Biochemist: The target is a nucleotidyltransferase domain-containing protein from Clostridia.

Target sequence: MPYNVKIELENLLKEINQVSDVNFIYLFGSYAYGNPNEDSDLDICIVTNDKSKRKIEIMKLIRKSISKVATMPVDLLVYYSDEFNERAKLECTMEHEILLQGVKLYG

Starting minibinder sequence: MTEFERLEAAVARAVRAAEGASPSAEAVADRVERIARERGVSLGQGFDALIQVSSDEAERTEDPEFRRLLREIEREGERRFLGAHRAKFEREVQ

Co-folded model of the target and the binder:
Amino acid sequence: MPYNVKIELENLLKEINQVSDVNFIYLFGSYAYGNPNEDSDLDICIVTNDKSKRKIEIMKLIRKSISKVATMPVDLLVYYSDEFNERAKLECTMEHEILLQGVKLYG
Amino acid sequence: MTEFERLEAAVARAVRAAEGASPSAEAVADRVERIARERGVSLGQGFDALIQVSSDEAERTEDPEFRRLLREIEREGERRFLGAHRAKFEREVQ
Repeated sequence: MPYNVKIELENLLKEINQVSDVNFIYLFGSYAYGNPNEDSDLDICIVTNDKSKRKIEIMKLIRKSISKVATMPVDLLVYYSDEFNERAKLECTMEHEILLQGVKLYG
Repeated sequence: MTEFERLEAAVARAVRAAEGASPSAEAVADRVERIARERGVSLGQGFDALIQVSSDEAERTEDPEFRRLLREIEREGERRFLGAHRAKFEREVQ
């Protein structure tokens, strides 16, 4: 993982953890297990414990917070923990691959 | 203004244009898909912007018919958002 991407991720993690009670954060997609190029998004999967808010509201809060630091395009997925786990148990799903091959950034 | 905020502004114009015209939620999502492609951003980012904009407008509007449409657009945006990520995953696996 390039050093500038590592720094970007560290800054993003600080902001994400300020706005929601997060269980896990994964990097997935080309930066985790593919061949990223200059146009590749950082694909971030957030598994939250915060059932007090709709996932859309959590996404809004995270977008607002990371906008202060983000220098790369960021693509966010937000799941409640039970929702992610149910999908991740099924073979050949995106969530299964995130669990197996994603880079766990937090949790 | 971040790149996502600029995308959000373009998507906002499309969503506001739906007021009075009353298109289907699918028609609005199709237009957002074209906006994302024209701007060279991922469909995931385009539909994330659609979700954010439609949610914000639904909270602001005093028109109950427009609010109902905005909630339909929001749900379509969510479905398209997850679909875009899952389709990308399936292409990359194959």

Structural biologist: All the structures and binding outcomes here are computed predictions, not measurements.

Biochemist: The first step is Glu78Ala in binder helix 4, where the glutamate rests against target Ile56. Is it worth synthesizing for tighter binding?

Structural biologist: No, it is predicted to bind far worse than the starting design, our parent sequence. No reliable bound arrangement emerges, so the cause is uncertain. Alanine may be too short to cover Ile56.

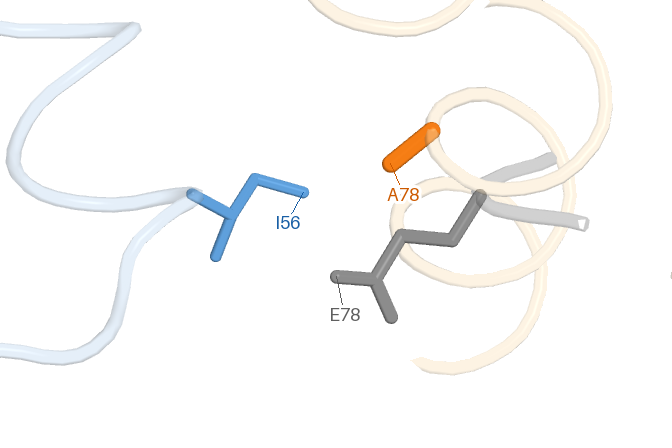
Glu78Ala beside target Ile56, with the old side chain gray, the new one orange and the target residue blue. Throughout, dashed lines are the polar contacts of just the one model drawn; the text counts only contacts that most of the models share.

Biochemist: His85, also in helix 4, hydrogen-bonds to target Asp75 and lies against Leu77 and Met94. Does His85Tyr compromise binding relative to the parent sequence?

Structural biologist: Yes, predicted binding is worse. The variant cannot be placed with confidence, but tyrosine may be too large for this site.

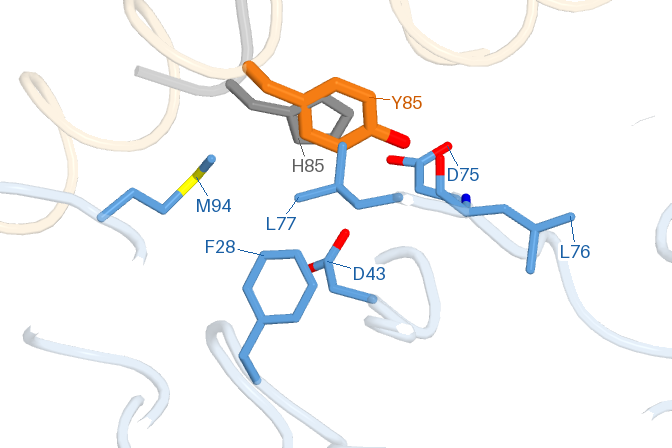
His85Tyr among target residues including Asp75, Leu77 and Met94.

Biochemist: In helix 3, Gly44 grazes target Asp75 and Ile51 meets target Ile56, while Leu82 in helix 4 brushes target Leu77. Gly44Ile + Ile51Arg + Leu82Lys would impair recognition. True?

Structural biologist: True, recognition is expected to suffer, and there is no dependable pose. Putting charges at two hydrophobic positions could be costly, though no single substitution can be blamed.

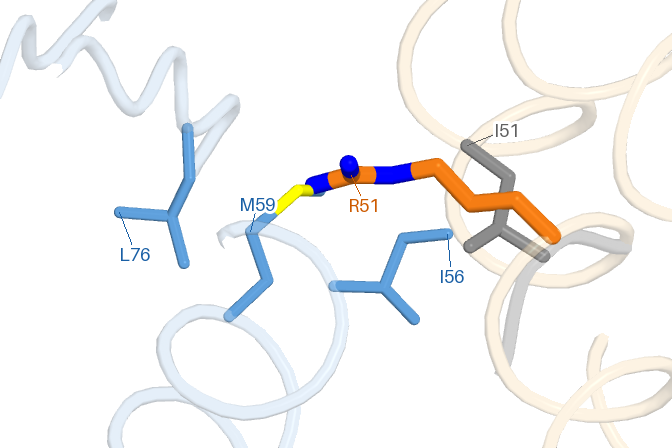
Ile51Arg, laid onto the earlier design's pose, with target Ile56, Met59 and Leu76.

Biochemist: Ser42, in a binder loop, hydrogen-bonds to target Asp41. Is Ser42Ile worth making?

Structural biologist: No, it is predicted to bind worse. Its position on the target is uncertain, but a bulky hydrocarbon probably suits that acidic neighbor less than a small hydroxyl does.

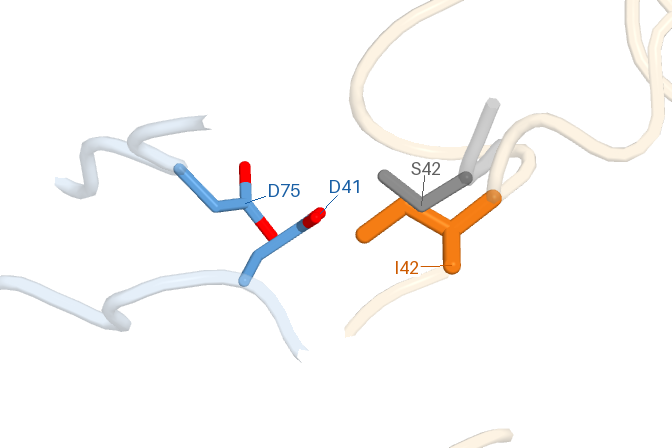
Ser42Ile with target Asp41 and Asp75.

Biochemist: Gln52 in helix 3 leans on target Lys60. Does Gln52Phe compromise binding?

Structural biologist: No, it roughly matches the parent sequence in the predictions, and is not carried forward. The ring only skims target Arg63. Binder Arg86 gains contact with target Met94 while Ser42 loses its bond to target Asp41, changes that may offset each other.

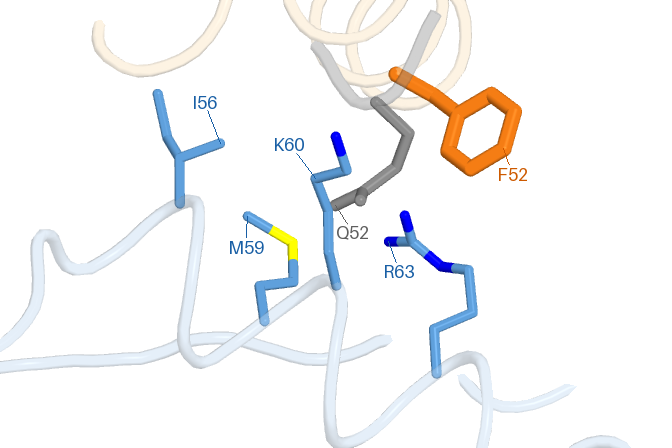
Gln52Phe with target Ile56, Met59, Lys60 and Arg63.

Biochemist: Phe4 in helix 1 sits against target Arg63. Phe4Tyr would impair recognition. True?

Structural biologist: Not true; predicted recognition stays about steady, and Phe4 remains. Tyrosine makes no lasting target contact, but binder Glu78 gains a salt bridge to target Lys55 and binder Arg86 reaches target Met94, which may compensate.

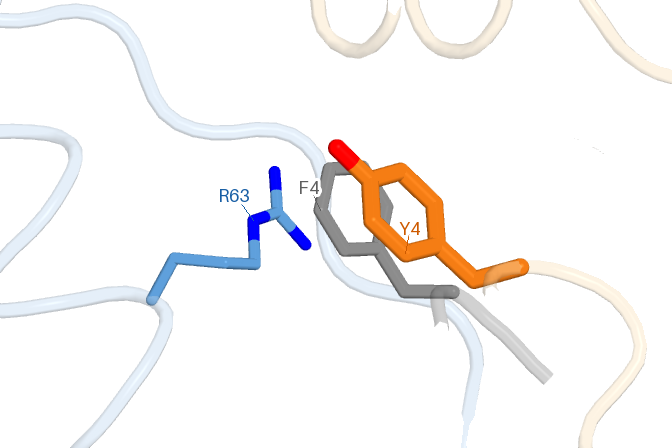
Phe4Tyr with target Arg63.

Biochemist: Ile51Val shortens the helix 3 side chain that meets target Ile56. Is it worth synthesizing?

Structural biologist: Yes, likely worth it. Predicted binding improves, and this becomes the parent sequence. Valine still meets Ile56, and binder Gln45 gains a backbone hydrogen bond to target Asp75. Binder Glu59, Glu78 and Phe89 lose their respective contacts with target Lys60, Ile56 and Cys92, so the smaller residue may let the helices settle differently.

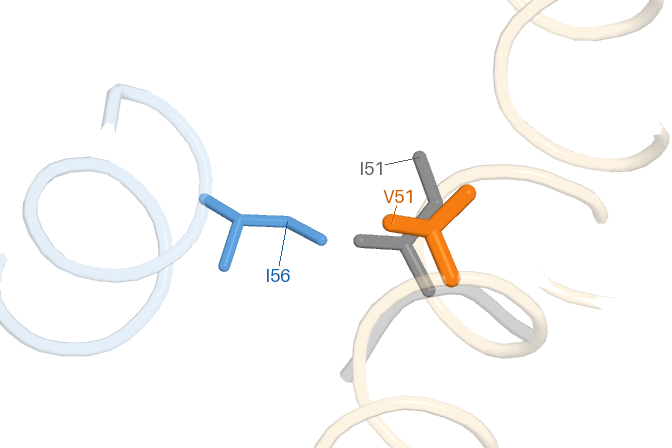
Ile51Val with target Ile56.

Biochemist: Binder Gly44 hardly reaches target Asp75. Does Gly44Val compromise binding?

Structural biologist: No, it's a predicted improvement, and joins Val51 in the parent sequence. Valine nestles against Asp75, and binder His85 gains a hydrogen bond to the backbone of target Leu76, although Gln45 loses its packing on target Val74 and its backbone bond to Asp75. Valine plausibly fills a small gap.

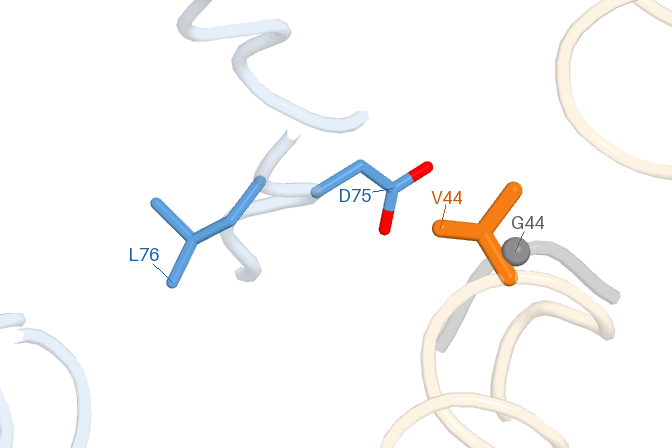
Gly44Val with target Asp75 and Leu76.

Biochemist: Gln45 in helix 3 now only brushes target Asp41, Arg63, Pro73, Val74 and Asp75. Gln45Ile would impair recognition. True?

Structural biologist: True, the predicted loss is large, with no trustworthy pose. Such light contacts hardly explain it, though a branched, nonpolar residue may fit poorly among those charges.

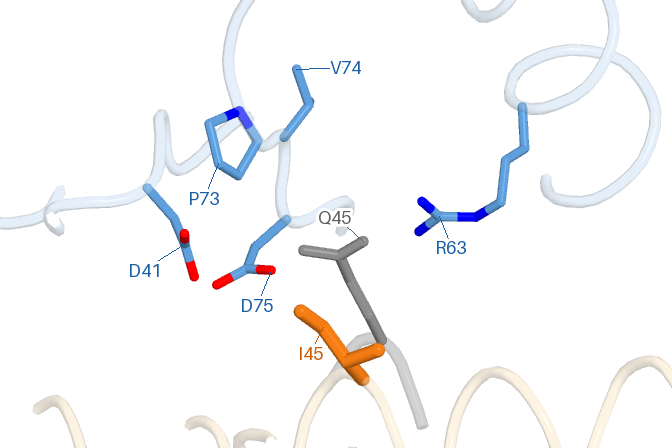
Gln45Ile with target Asp41, Arg63, Pro73, Val74 and Asp75.

Biochemist: Binder Val44 rests on target Asp75. Would Val44His be worth making?

Structural biologist: No, it is expected to bind far worse. Histidine hydrogen-bonds to Asp75, but binder Asp48 comes close to that same negative charge, and Thr2, Phe4 and Ser42 lose contacts with target Ser67, Arg63 and Asp41. The larger ring may push the binder out of register.

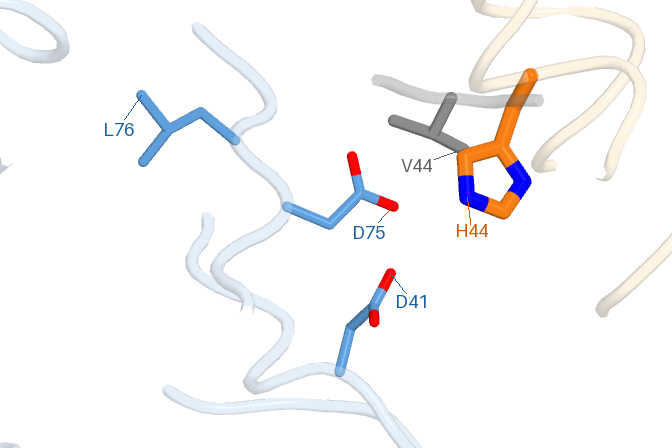
Val44His with target Asp41, Asp75 and Leu76.

Biochemist: Phe81 in helix 4 presses on target Met59. Does Phe81Gly compromise binding?

Structural biologist: Yes, computed binding is weaker. Glycine keeps no stable contact, probably leaving a hydrophobic patch uncovered, and it may also loosen the helix.

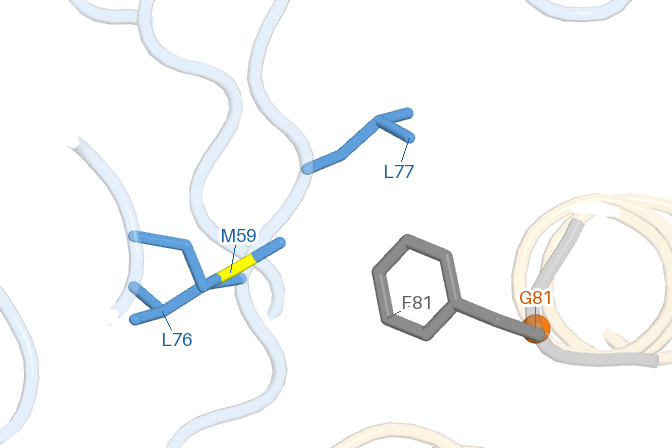
Phe81Gly with target Met59, Leu76 and Leu77.

Biochemist: Phe4Gln replaces the binder ring lying against target Arg63. Is it true that recognition would be impaired?

Structural biologist: True, and severely in the predictions. Glutamine finds no steady partner, binder Thr2 leaves target Ser67, and Ser42 loses its bonds to target Asp41 and Asp75. Since tyrosine is tolerated without a lasting contact, an aromatic ring here may chiefly support the binder's own shape.

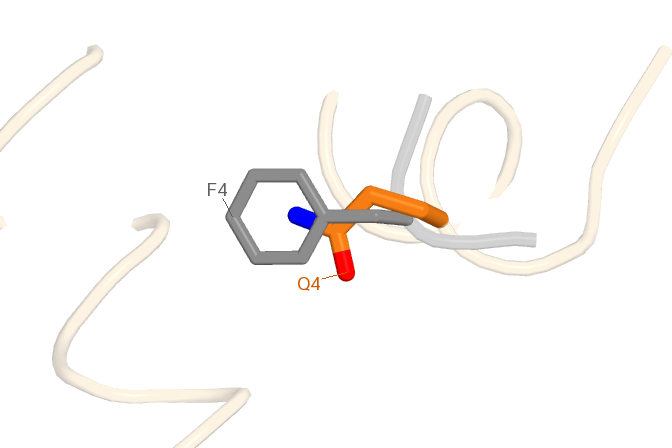
Phe4Gln, with the old binder laid onto the new pose and no target residue near enough to draw.

Biochemist: Binder His85 touches target Asp75, Leu77 and Met94 and bonds to the Leu76 backbone. Is His85Phe worth synthesizing?

Structural biologist: No, predicted binding is far worse. Phenylalanine contacts all of those plus target Phe28, and binder Lys88 gains a salt bridge to target Asp41. But this ring cannot make histidine's hydrogen bond, and burying polar groups without a partner may cost more than the packing repays.

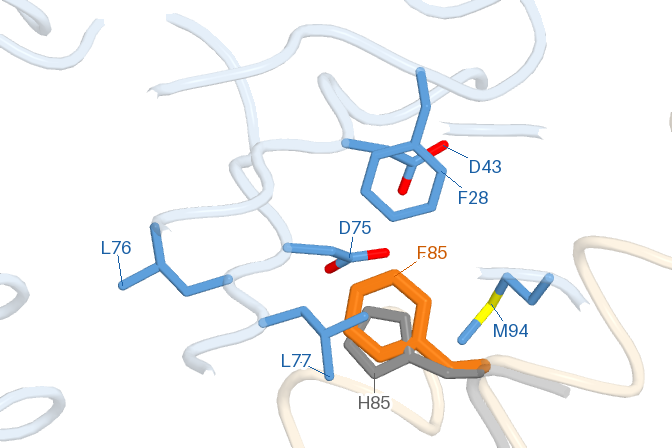
His85Phe with target Phe28, Asp43, Asp75, Leu76, Leu77 and Met94.

Biochemist: Binder Gln52 lies along target Lys60. Does Gln52Thr compromise binding?

Structural biologist: Yes, modelled binding is worse. Threonine still touches Lys60, and binder Gln45 bonds to the backbone of target Val74, but the binder's Thr2 contact and Ser42 hydrogen bonds disappear. A shorter side chain may tilt the binder.

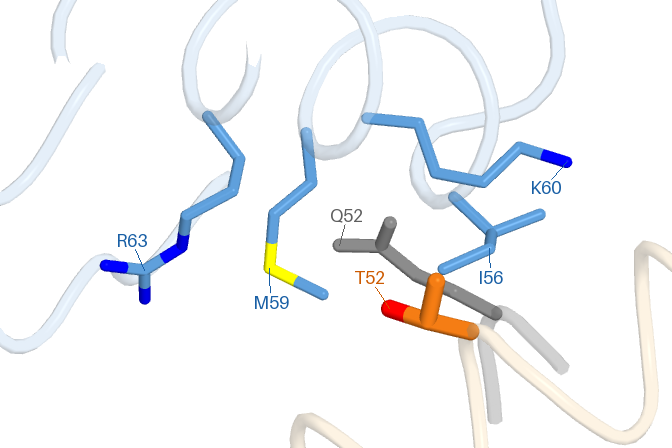
Gln52Thr with target Ile56, Met59, Lys60 and Arg63.

Biochemist: Binder Phe4 and Phe81 meet target Arg63 and Met59, and Lys88 in helix 4 forms salt bridges with target Asp43 and Asp75. Phe4Lys + Phe81Val + Lys88Asn would impair recognition. True?

Structural biologist: True, predicted recognition falls sharply. Lys4 and Asn88 hold no steady contacts, and Val81 just grazes target Leu77. Binder Asp48 and Arg75 also approach like charges, target Asp75 and Arg54. Lost rings and salt bridges probably contribute, but their shares cannot be separated.

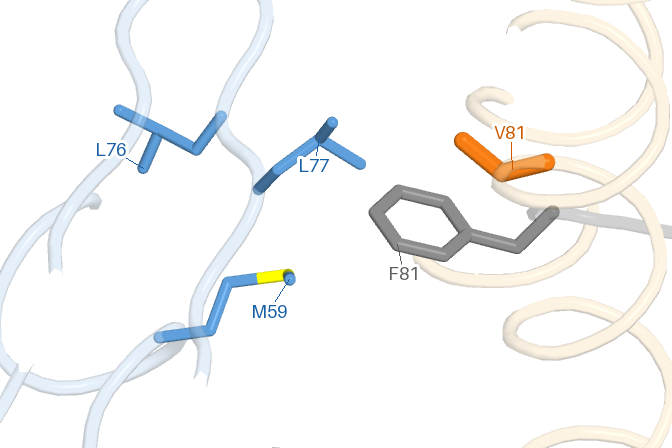
Phe81Val with target Met59, Leu76 and Leu77.

Biochemist: Gln52Asn keeps the amide but shortens the binder side chain beside target Lys60. Is it worth making?

Structural biologist: No, it is predicted to bind far worse. Asparagine scarcely reaches Lys60. Binder Ser55 bonds to that lysine and Glu78 returns to target Ile56, but the binder's Thr2 and Ser42 contacts go again. With phenylalanine tolerated and threonine unfavorable, reach seems more important than the amide.

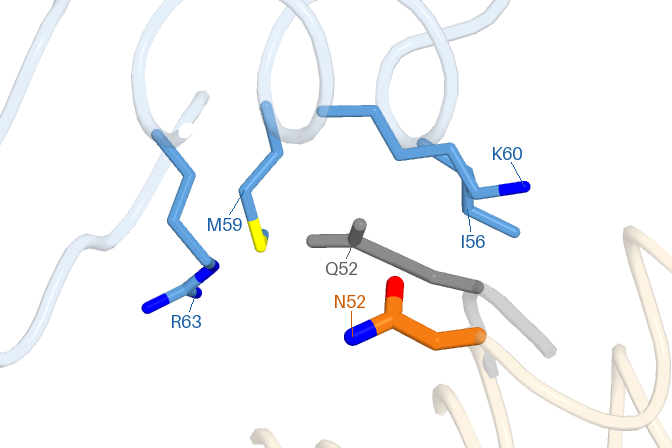
Gln52Asn with target Ile56, Met59, Lys60 and Arg63.

Biochemist: Binder Val51 meets target Ile56, His85 bonds to the target's Leu76 backbone, and Glu92 in helix 4 sits near the like charge of target Asp43. Does Val51Ile + His85Tyr + Glu92Leu compromise binding?

Structural biologist: Yes, the predicted loss is large. Ile51 still meets Ile56, and Leu92 covers target Gly29 and Ser30. Tyr85 bonds to target Asp43 and the Asp75 backbone, but gives up the Leu76 bond and the Met94 contact. Earlier single substitutions favor Val51 and His85, so replacing them may explain the drop. Leu92's own effect is unknown.

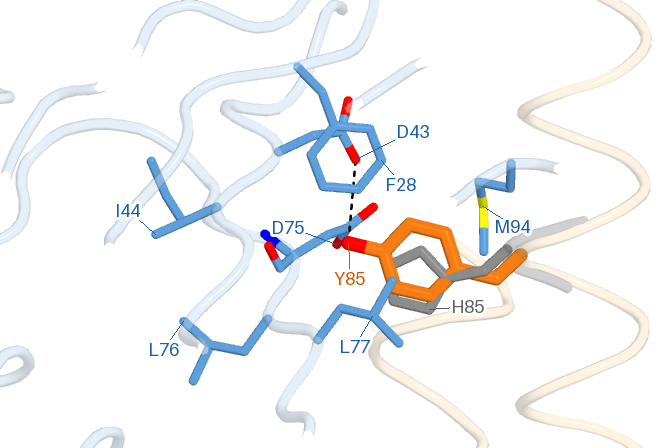
His85Tyr among target residues including Phe28, Asp43, Asp75, Leu76 and Met94.

Biochemist: Binder Thr2, in a loop, touches target Ser67. Asp48 in helix 3 pairs with target Arg63, and Phe89 in helix 4 lies on target Thr93, Met94 and Glu97. Thr2Ser + Asp48Glu + Phe89Trp would impair recognition. True?

Structural biologist: Not true; recognition is predicted to improve, and all three enter the parent sequence. Ser2 only brushes Ser67. Glu48 keeps the salt bridge and reaches target Met59, while Trp89 keeps the packing and adds a hydrogen bond to Glu97. Binder Gln52 also meets target Ile56. The longer acid and the indole NH may both help, but neither is tested alone.

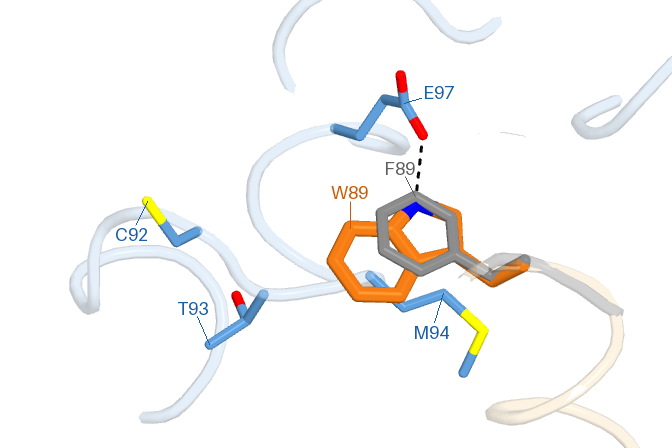
Phe89Trp with target Cys92, Thr93, Met94 and Glu97.

Biochemist: Binder His85 still sits among target Asp75, Leu77 and Met94, bonded to the Leu76 backbone. Is His85Lys worth synthesizing?

Structural biologist: No, it is expected to bind far worse. Lysine keeps Leu77 and Met94 but loses Asp75 and the backbone bond. Binder Ser2 and Glu48 gain packing on target Ser67 and Arg63, yet a flexible amine apparently cannot replace a compact polar ring.

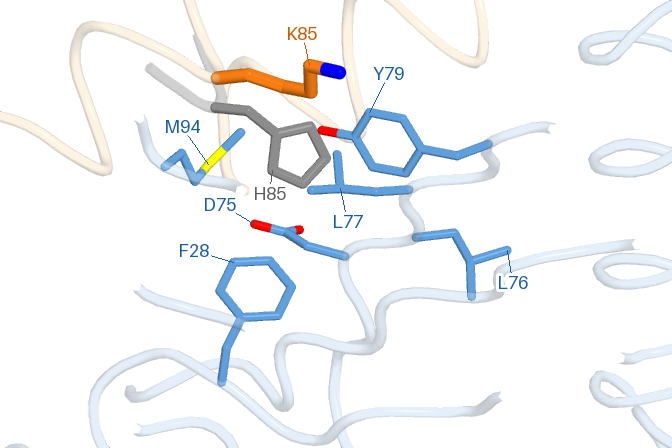
His85Lys with target Phe28, Asp75, Leu76, Leu77, Tyr79 and Met94.

Biochemist: Which design ranks best overall?

Structural biologist: The one carrying Thr2Ser + Gly44Val + Asp48Glu + Ile51Val + Phe89Trp. It is predicted to bind far better than the start, with a confidently modelled interface.

Final sequence: MSEFERLEAAVARAVRAAEGASPSAEAVADRVERIARERGVSLVQGFEALVQVSSDEAERTEDPEFRRLLREIEREGERRFLGAHRAKWEREVQ

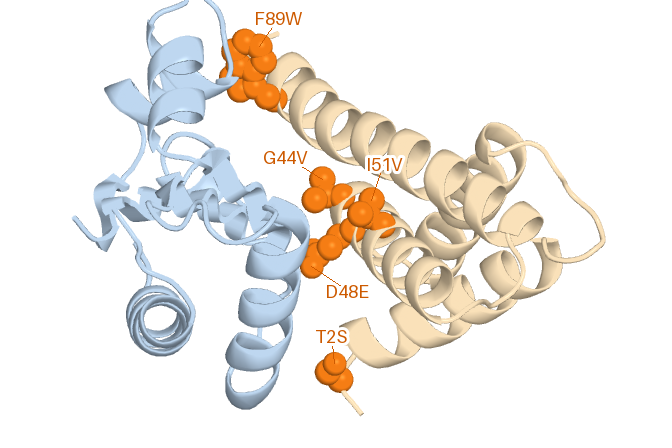
The whole final complex, with the target pale blue, the binder pale orange and side chains that differ from the start as orange spheres.

Biochemist: So what does this target want from a binder?

Structural biologist: On binder helix 4, the predictions favor histidine at 85, which combines packing with a hydrogen bond to the backbone of target Leu76. Around it, the best design has aromatic Phe81 on target Met59, positive Lys88 between target Asp43 and Asp75, and Trp89 against target Thr93, Met94 and Glu97.

On helix 3, they favor compact valines at 44 and 51, facing target Asp75 and Ile56, polar glutamine at 45, glutamate at 48 for target Arg63, and a residue with glutamine's reach at 52. Elsewhere they prefer an aromatic ring at 4 and a small hydroxyl at 42, beside the target's aspartates. The evidence for 48, 88 and 89 comes only from combined substitutions.

The predictions argue against tyrosine, phenylalanine or lysine at 85, histidine at 44, isoleucine at 42 or 45, losing the ring at 4, and shortening 52, 78 or 81. They seem to reward fit over added contact, since several variants gain a local interaction and still rank lower.